The target is a Restriction system protein Mrr-like N-terminal domain-containing protein from Poribacteria bacterium.

Target sequence, possibly a single domain: MSITGKKELEKPILEILADGKEWERMALVVELASRLSLTDAELSEGLGGRHAETISKSKLYRYANRAMEDLQVDGFIENPEHGIWRIKT

Starting nanobody, numbered sequentially along the chain: QVQLVESGGGLVQPRGSLRLSCAASGFVSSIIFMSWYRQAPGKEREMVSTILSDDGRTNYSDSVKGRFTISRDNAKNTVYLHMNSLKPEDTAVYYCNAVTLRERPWGQGTQVTVSS

The two are predicted to dock like this:
């Protein structure tokens, strides 16, 4: 299924972080892809219709980062060190 | 808006058992997961256990694994923390928390005291 925006990622991101553990950014994105059952084709979708040759160029990665920033600003999650995320305690 | 009310705290002897309840009301269908936290005197609040609304998946801190069980009664919109093999270091105020896309409400807390 194609990801249409950052908003739809907020719930699954919160569900991943519900374990209360620290998650490295790429590990979180990989887990998110798994929980969303994304295909290789969907993981290869970049912004603006471009092909994403790596996960870091994918729509998933870009929208996940934007969703995490919004969740942090809204007080749901925290970034205790660069690239590390967890539910706010 | 979601409101949470804890109950079931009290004084218990070491190796005893206790069940905490957290009753949720309001817009309960918006809850993504519910958690128990605890805070002992002079310590930071820490996560104890979590249960996800959609699939019931649970998580536990290492300090309580094997001793505590979280469960949910969907008909009552209530989450329980079943505490067994209690130790003096489990003494704390226990807080219920819920996460929605709009808010993270907290209960008022319930005191658990394990006498040594």
């Amino acid at each position: 299924m194609s990801i249409t925006g950052k908003k739809e990622l907020e719930k699954p991101i919160l569900e991943i972080l519900a374990d209360g553990k620290e998650w490295e950014r790429m590990a979180l994105v990989v887990e998110l892809a798994s929980r969303l059952s994304l295909t290789d084709a969907e993981l290869s979708e970049g912004l603006g219709g471009r092909h994403a040759e790596t996960i870091s160029k994918s729509k998933l990665y870009r929208y996940a980062n934007r969703a995490m920033e919004d969740l942090q600003v809204d007080g749901f999650i925290e970034n205790p060190e660069h690239g590390i995320w967890r539910i706010k305690t | 808006q979601v409101q949470l009310v804890e109950s079931g705290g009290g004084l218990v002897q070491p190796r005893g058992s206790l069940r905490l309840s957290c009753a949720a009301s309001g817009f309960v269908s918006s809850i993504i997961f519910m958690s128990w936290y605890r805070q002992a005197p002079g310590k930071e609040r820490e996560m104890v256990s979590t249960i996800l609304s959609d699939d019931g998946r649970t998580n536990y801190s290492d300090s309580v694994k094997g001793r505590f069980t979280i469960s949910r009664d969907n008909a009552k919109n209530t989450v329980y923390l079943h505490m067994n093999s209690l130790k003096p270091e489990d003494t704390a105020v226990y807080y219920c928390n819920a996460v929605t896309l709009r808010e993270r409400p907290w209960g008022q807390g319930t005191q658990v005291t394990v006498s040594s």

All structures and changes in binding described here are computational predictions rather than experimental observations.

The first step makes the swap F33V in the binder's CDR1, where Phe33 rests against Leu14, Ala18 and Ile87 of the target. The modelled interface deteriorates, and the starting design remains the baseline. Val33 keeps only the contact with Ala18, which suggests that valine, although hydrophobic, is too short to span this nonpolar patch as the aromatic ring does.

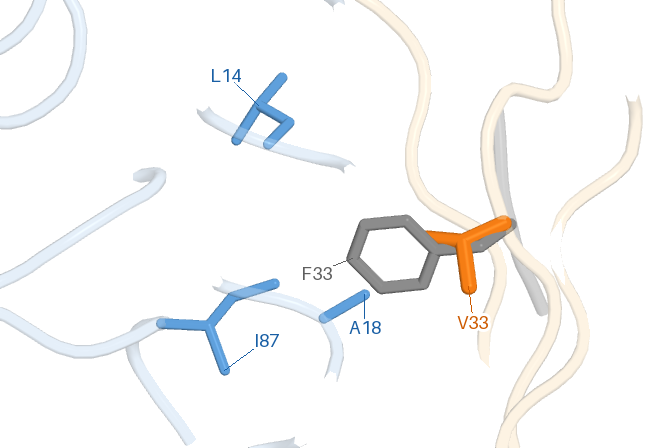
F33V beside target Leu14, Ala18 and Ile87, with the old side chain in gray, the new one in orange and target residues in blue. In every panel, a dashed line is a polar contact in that particular model; only those that persist from model to model count as bonds in the text.

Next comes T50Y in CDR2. Thr50 lies against the target's Ala18 and forms a hydrogen bond to its backbone. The swap is expected to reduce affinity sharply and is discarded. The variant cannot be placed reliably on the target, probably because a tyrosine ring does not fit where a small side chain approaches the main chain so closely.

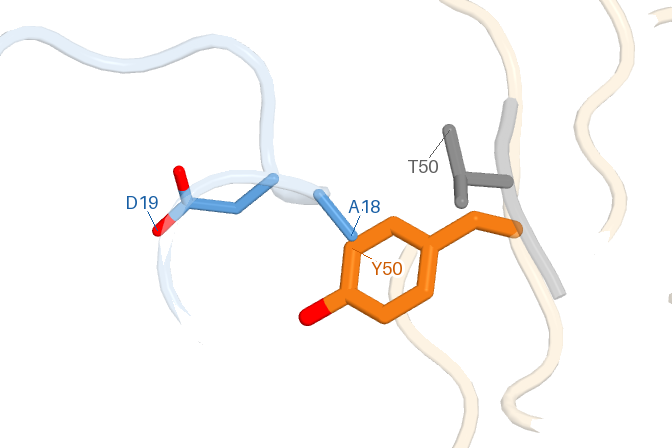
T50Y with target Ala18 and Asp19.

Also in CDR2, D54W replaces an aspartate that forms a salt bridge with target Lys11 while sitting near the like charge of Glu15. The modelled interface deteriorates greatly, so Asp54 stays. No dependable binding geometry emerges. Any relief from repulsion is plausibly outweighed by losing the ion pair and setting a bulky indole among charged side chains.

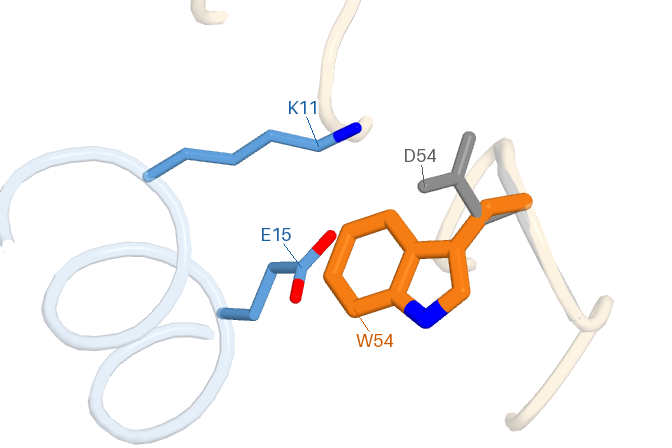
D54W laid onto the baseline pose, with target Lys11 and Glu15.

The fourth step combines I32Y, F33Y, D54Y and V99R. In the baseline, Ile32 touches target Lys11 and Glu15, Phe33 covers the nonpolar patch, Asp54 pairs with Lys11, and Val99 meets target Leu14 and Phe76. Together the swaps are expected to reduce affinity severely, and none is kept. There is no trustworthy complex to inspect. A charge at a hydrophobic contact, the missing salt bridge and crowding by tyrosines could all contribute.

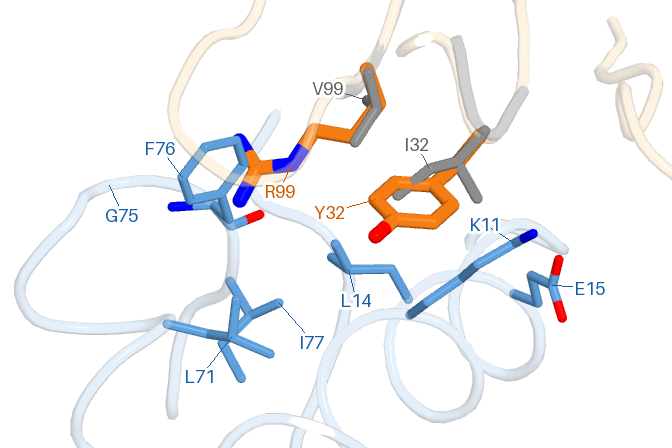
I32Y and V99R laid onto the baseline pose, with target residues including Lys11, Leu14, Glu15 and Phe76.

In CDR3, T100S alters a threonine that only grazes the target's Leu14 and Phe76. The modelled interface is essentially unchanged, and the baseline stands. Serine makes the same marginal contacts, so the threonine methyl group appears to contribute little.

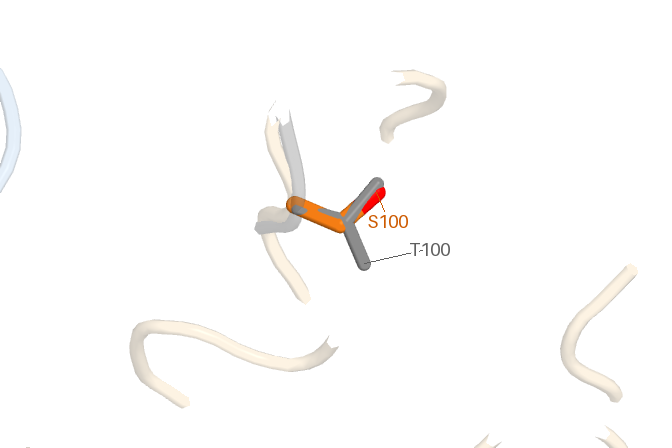
T100S, with no target residue near enough to be drawn.

The swap L52M concerns a CDR2 leucine that leans on target Glu15. Predicted affinity stays about level, and leucine is retained. Met52 reaches the target's Ala18 as well as Glu15, but the salt bridge from binder Asp54 to target Lys11 disappears. The gain and the loss may cancel.

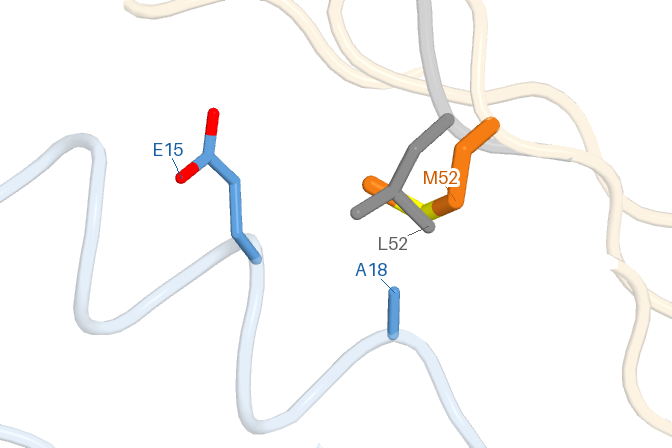
L52M with target Glu15 and Ala18.

The seventh step, N59P, replaces a CDR2 asparagine that sits against target Asp19. The modelled interface improves, and this variant becomes the baseline. Pro59 keeps that contact, while binder Met47 now also meets Asp19 and binder Leu52 reaches target Ala18. Proline restricts the backbone, and it may hold this stretch in a shape that brings nearby side chains onto the target.

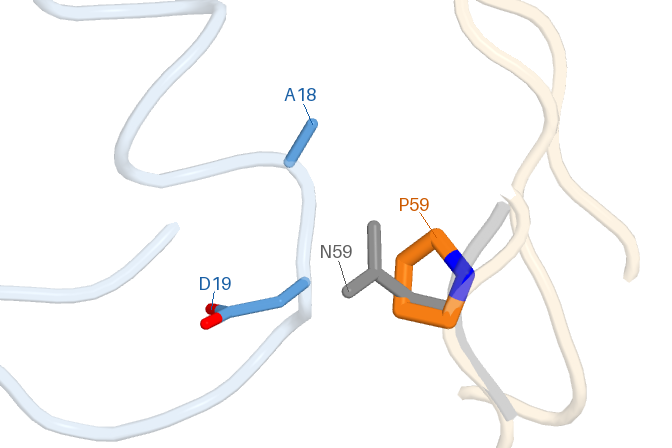
N59P with target Ala18 and Asp19.

T50Y, L52Y, T100M and L101H then enter together. Thr50 bonds to the backbone of target Ala18, Leu52 touches target Glu15 and Ala18, Thr100 skims target Leu14 and Phe76, and Leu101 lies along target Glu10 and Lys11. The combination is expected to reduce affinity greatly and is dropped. No convincing bound arrangement is found. Since T50Y has this effect alone, it may be sufficient here, and the other swaps cannot be judged.

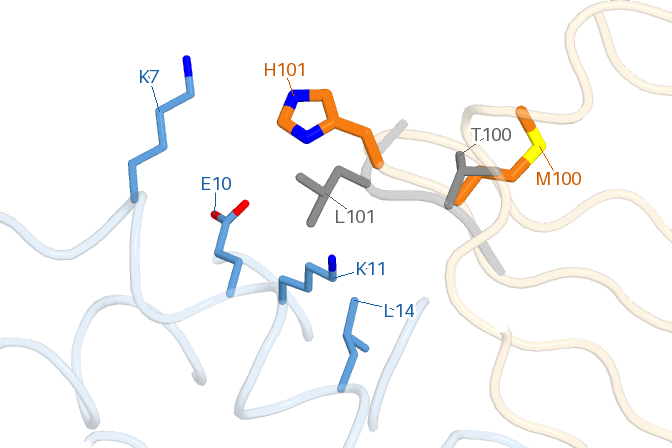
L101H and T100M laid onto the baseline pose, with target Lys7, Glu10, Lys11 and Leu14.

L101I exchanges the CDR3 leucine lying along target Glu10 and Lys11 for its isomer. The modelled interface deteriorates, leaving the baseline as it is. Ile101 touches the same residues, so the contacts do not explain the result. Branching nearer the backbone may fit less well against the aliphatic parts of these charged side chains.

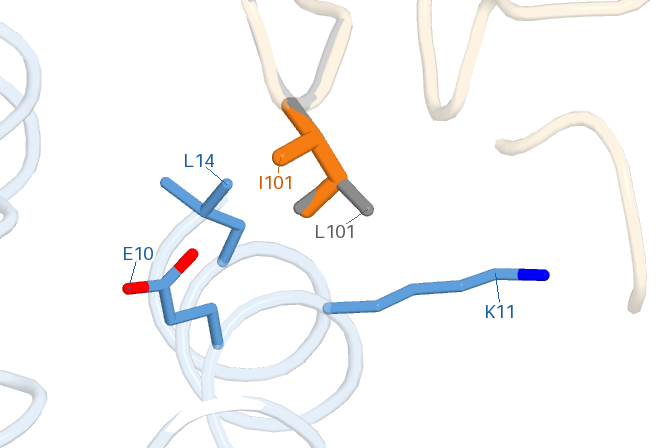
L101I with target Glu10, Lys11 and Leu14.

The tenth step joins F33L, P59L, L101V and R104E. Beforehand, Phe33 covers the nonpolar patch, Pro59 meets target Asp19, and Leu101 meets target Glu10 and Lys11. Arg104 of CDR3 rests on the target's Phe76 and hydrogen-bonds to the backbone of its Lys88. A large reduction in affinity is expected, and the set is rejected. The nanobody adopts a different pose, with Leu33 on target Met26, Leu59 on target Val30 and Ala33, Glu104 hydrogen-bonded to target Ser56, and Val101 without a stable partner. Altering so many contacts at once seems to undo the fit to the original site.

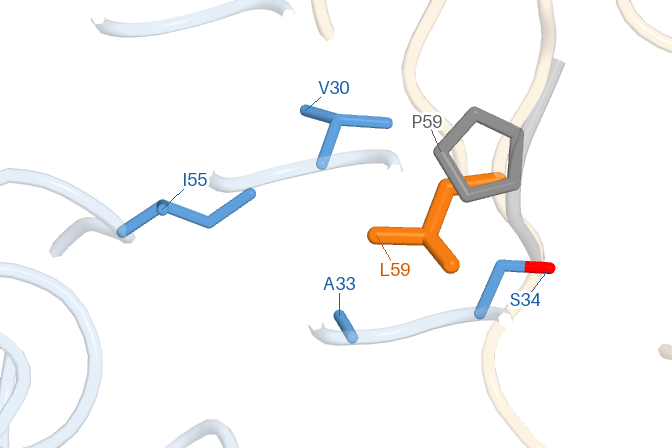
P59L with the old binder laid onto the new pose, beside target Val30, Ala33, Ser34 and Ile55.

With L101F, an aromatic ring replaces the leucine beside target Glu10 and Lys11. This is expected to reduce affinity, so Leu101 remains. Phe101 holds no lasting contact with the target. Taken with the isoleucine result, this suggests that the site depends on the shape of leucine and that hydrophobicity alone is insufficient.

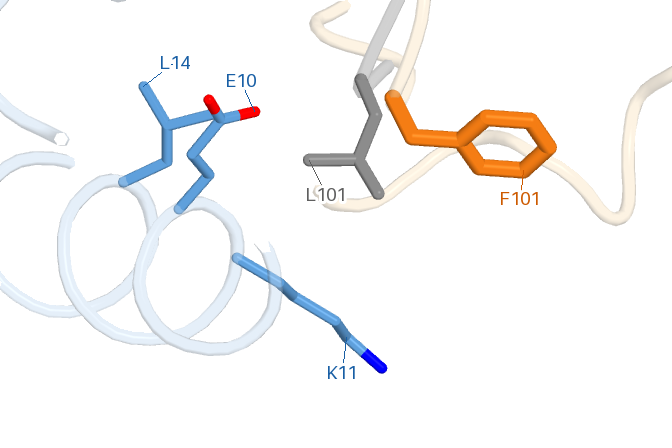
L101F with target Glu10, Lys11 and Leu14.

P59L is now made alone, at the proline that touches target Asp19. The modelled interface deteriorates markedly, and proline is kept. Leu59 contacts target Ala18 and Asp19, but binder Phe33 loses target Ile87 and binder Leu52 loses Ala18. These losses elsewhere fit the idea that proline helps position the surrounding binding surface, which a larger, more flexible residue would not do.

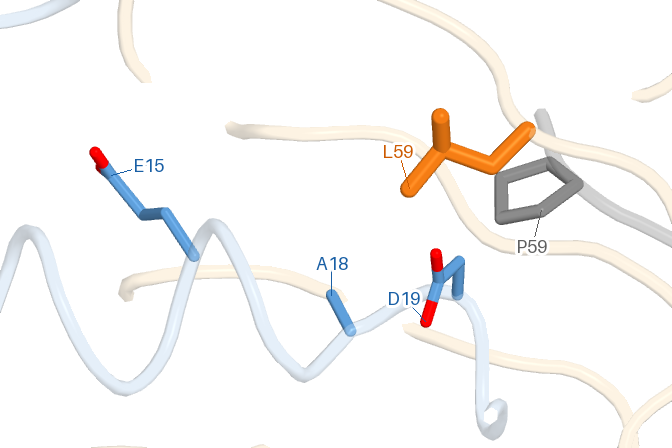
P59L with target Glu15, Ala18 and Asp19.

T100N returns to the CDR3 threonine that brushes target Leu14 and Phe76. The swap is expected to enhance affinity and joins Pro59 in the baseline. Asn100 touches those residues just as lightly, so the contacts offer no explanation. An effect on loop conformation is one possibility.

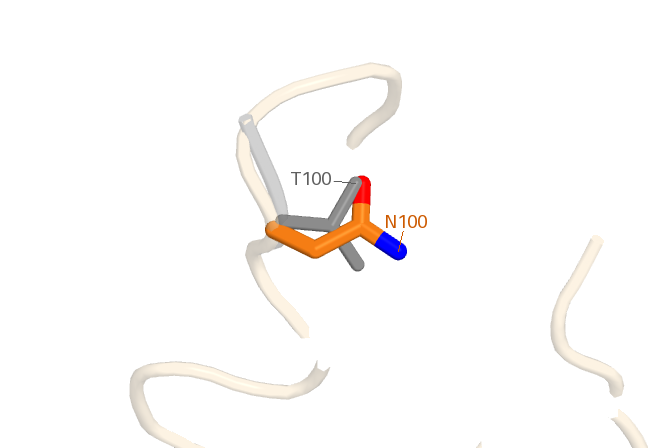
T100N, with no target residue close enough to be shown.

The fourteenth step is R104W, at the arginine that lies on target Phe76 and bonds to the backbone of target Lys88. Here the modelled interface deteriorates severely, and the swap is not carried forward. Trp104 settles against the target's Lys88 and Thr89, giving up both earlier interactions, and binder Leu101 loses its contact with target Lys11. The rigid indole probably cannot follow the path of a slender, flexible chain and so disturbs CDR3.

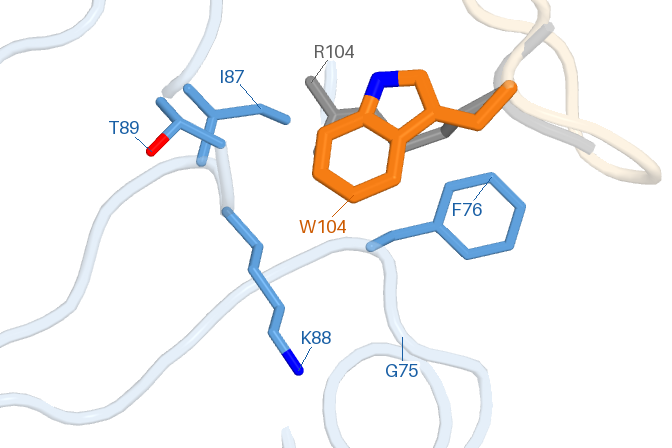
R104W with target Gly75, Phe76, Ile87, Lys88 and Thr89.

F33E, L52I, D54N and R57E are applied as a group. Phe33 covers the nonpolar patch, Leu52 touches target Glu15 and Ala18, and Asp54 pairs with target Lys11. In this baseline, Arg57 of CDR2 hydrogen-bonds to the backbone of Glu15 and lies near the like charge of target Arg35. The group is expected to reduce affinity drastically and is set aside. No reliable pose is obtained. A carboxylate on the nonpolar patch and the removal of the salt bridge are plausible causes, though neither is tested separately here.

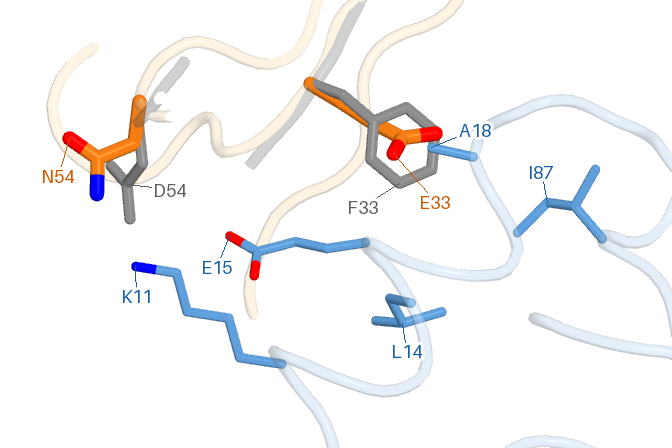
D54N and F33E laid onto the baseline pose, with target Lys11, Leu14, Glu15, Ala18 and Ile87.

M34V changes a CDR1 methionine that has no persistent contact with the target. The modelled interface holds about steady, and the baseline keeps Met34. Valine likewise makes no lasting contact, consistent with a position that takes no direct part in recognition.

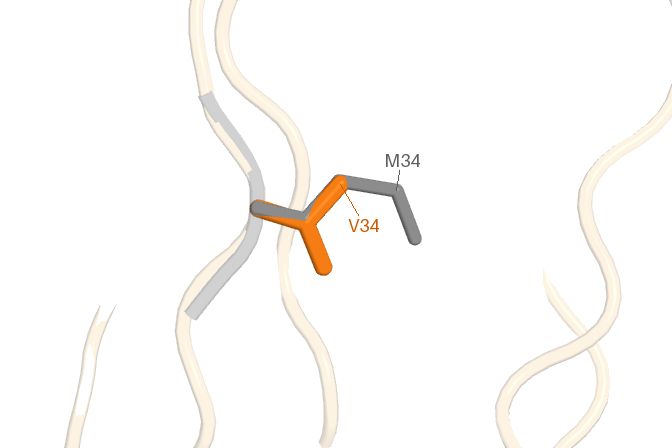
M34V, with no target residue within drawing distance.

The seventeenth step brings together R57Q, N100T, R102D and R104M. Arg57 bonds to the backbone of target Glu15 near target Arg35, Asn100 grazes target Leu14 and Phe76, and Arg102 of CDR3 only brushes Phe76. Arg104 rests on that same ring and bonds to the backbone of target Lys88. The modelled interface improves, and all four swaps pass into the baseline, returning position 100 to threonine.

Gln57 has no stable target contact, while Thr100 and Asp102 remain marginal. Met104 lacks the hydrogen bond but lies against both Phe76 and Lys88, and binder Met47 gains target Gly20. Removing three arginines may ease repulsion from the target's Arg35 and Lys88, and flexible, nonpolar methionine is generally a good partner for an aromatic ring. The gain cannot be assigned to any one swap.

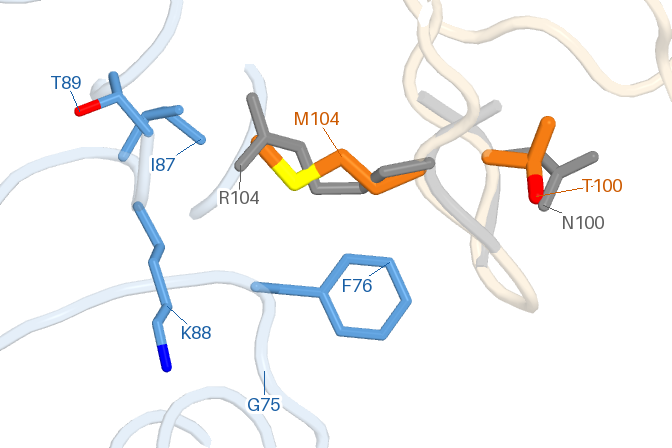
R104M and N100T with target Gly75, Phe76, Ile87, Lys88 and Thr89.

T50R replaces the CDR2 threonine that touches target Ala18 and bonds to its backbone. The swap is expected to reduce affinity greatly, so Thr50 stays. Arg50 hydrogen-bonds to the backbones of target Leu17 and Ala18 and touches Ala18 and Ile87. Binder Arg45 gains a bond to the backbone of target Thr89, while binder Met47 loses target Asp19. These contacts alone do not explain so large a decline. As with tyrosine, bulk in a confined space is a likely cause, perhaps compounded by the cost of burying a charge.

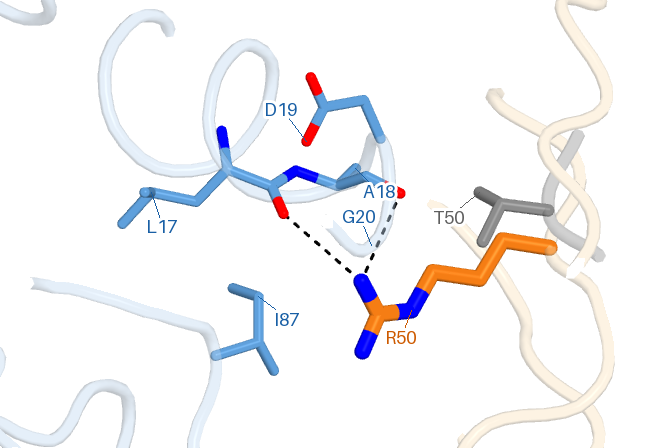
T50R with target Leu17, Ala18, Asp19, Gly20 and Ile87.

The best design overall is the baseline from the seventeenth step, which differs from the start by R57Q, N59P, R102D and R104M. Its interface is modelled with confidence, and its predicted binding is far better than that of the starting nanobody.

Final sequence: QVQLVESGGGLVQPRGSLRLSCAASGFVSSIIFMSWYRQAPGKEREMVSTILSDDGQTPYSDSVKGRFTISRDNAKNTVYLHMNSLKPEDTAVYYCNAVTLDEMPWGQGTQVTVSS

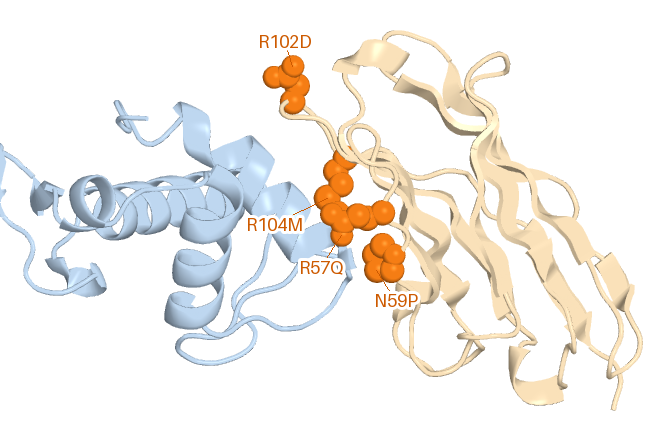
The whole final complex, with the target in pale blue, the binder in pale orange and side chains that differ from the start as orange spheres.

Against this target, the predictions favor a binder that covers the nonpolar surface of Leu14, Ala18, Phe76 and Ile87 with well-fitted hydrophobic side chains. These are an aromatic ring at binder position 33, valine at 99 and a long, flexible chain at 104, where methionine has support only as part of a group. Along the target helix, the favored design keeps Ile32, Leu52 and specifically leucine at 101 against the charged Glu10, Lys11 and Glu15, with binder Asp54 pairing with Lys11. It also has a small hydrogen-bonding threonine at 50 and proline at 59, while framework Tyr37 meets target Thr89 and framework Met47 meets target Asp19 and Gly20.

Binder positions 34, 52, 57, 100 and 102 appear to leave some room for change, and a less positive binding face may help. The predictions disfavor bulky residues at 50, tryptophan at 54 or 104, shrinking Phe33 to valine, leucine in place of Pro59, and replacing several central contacts at once.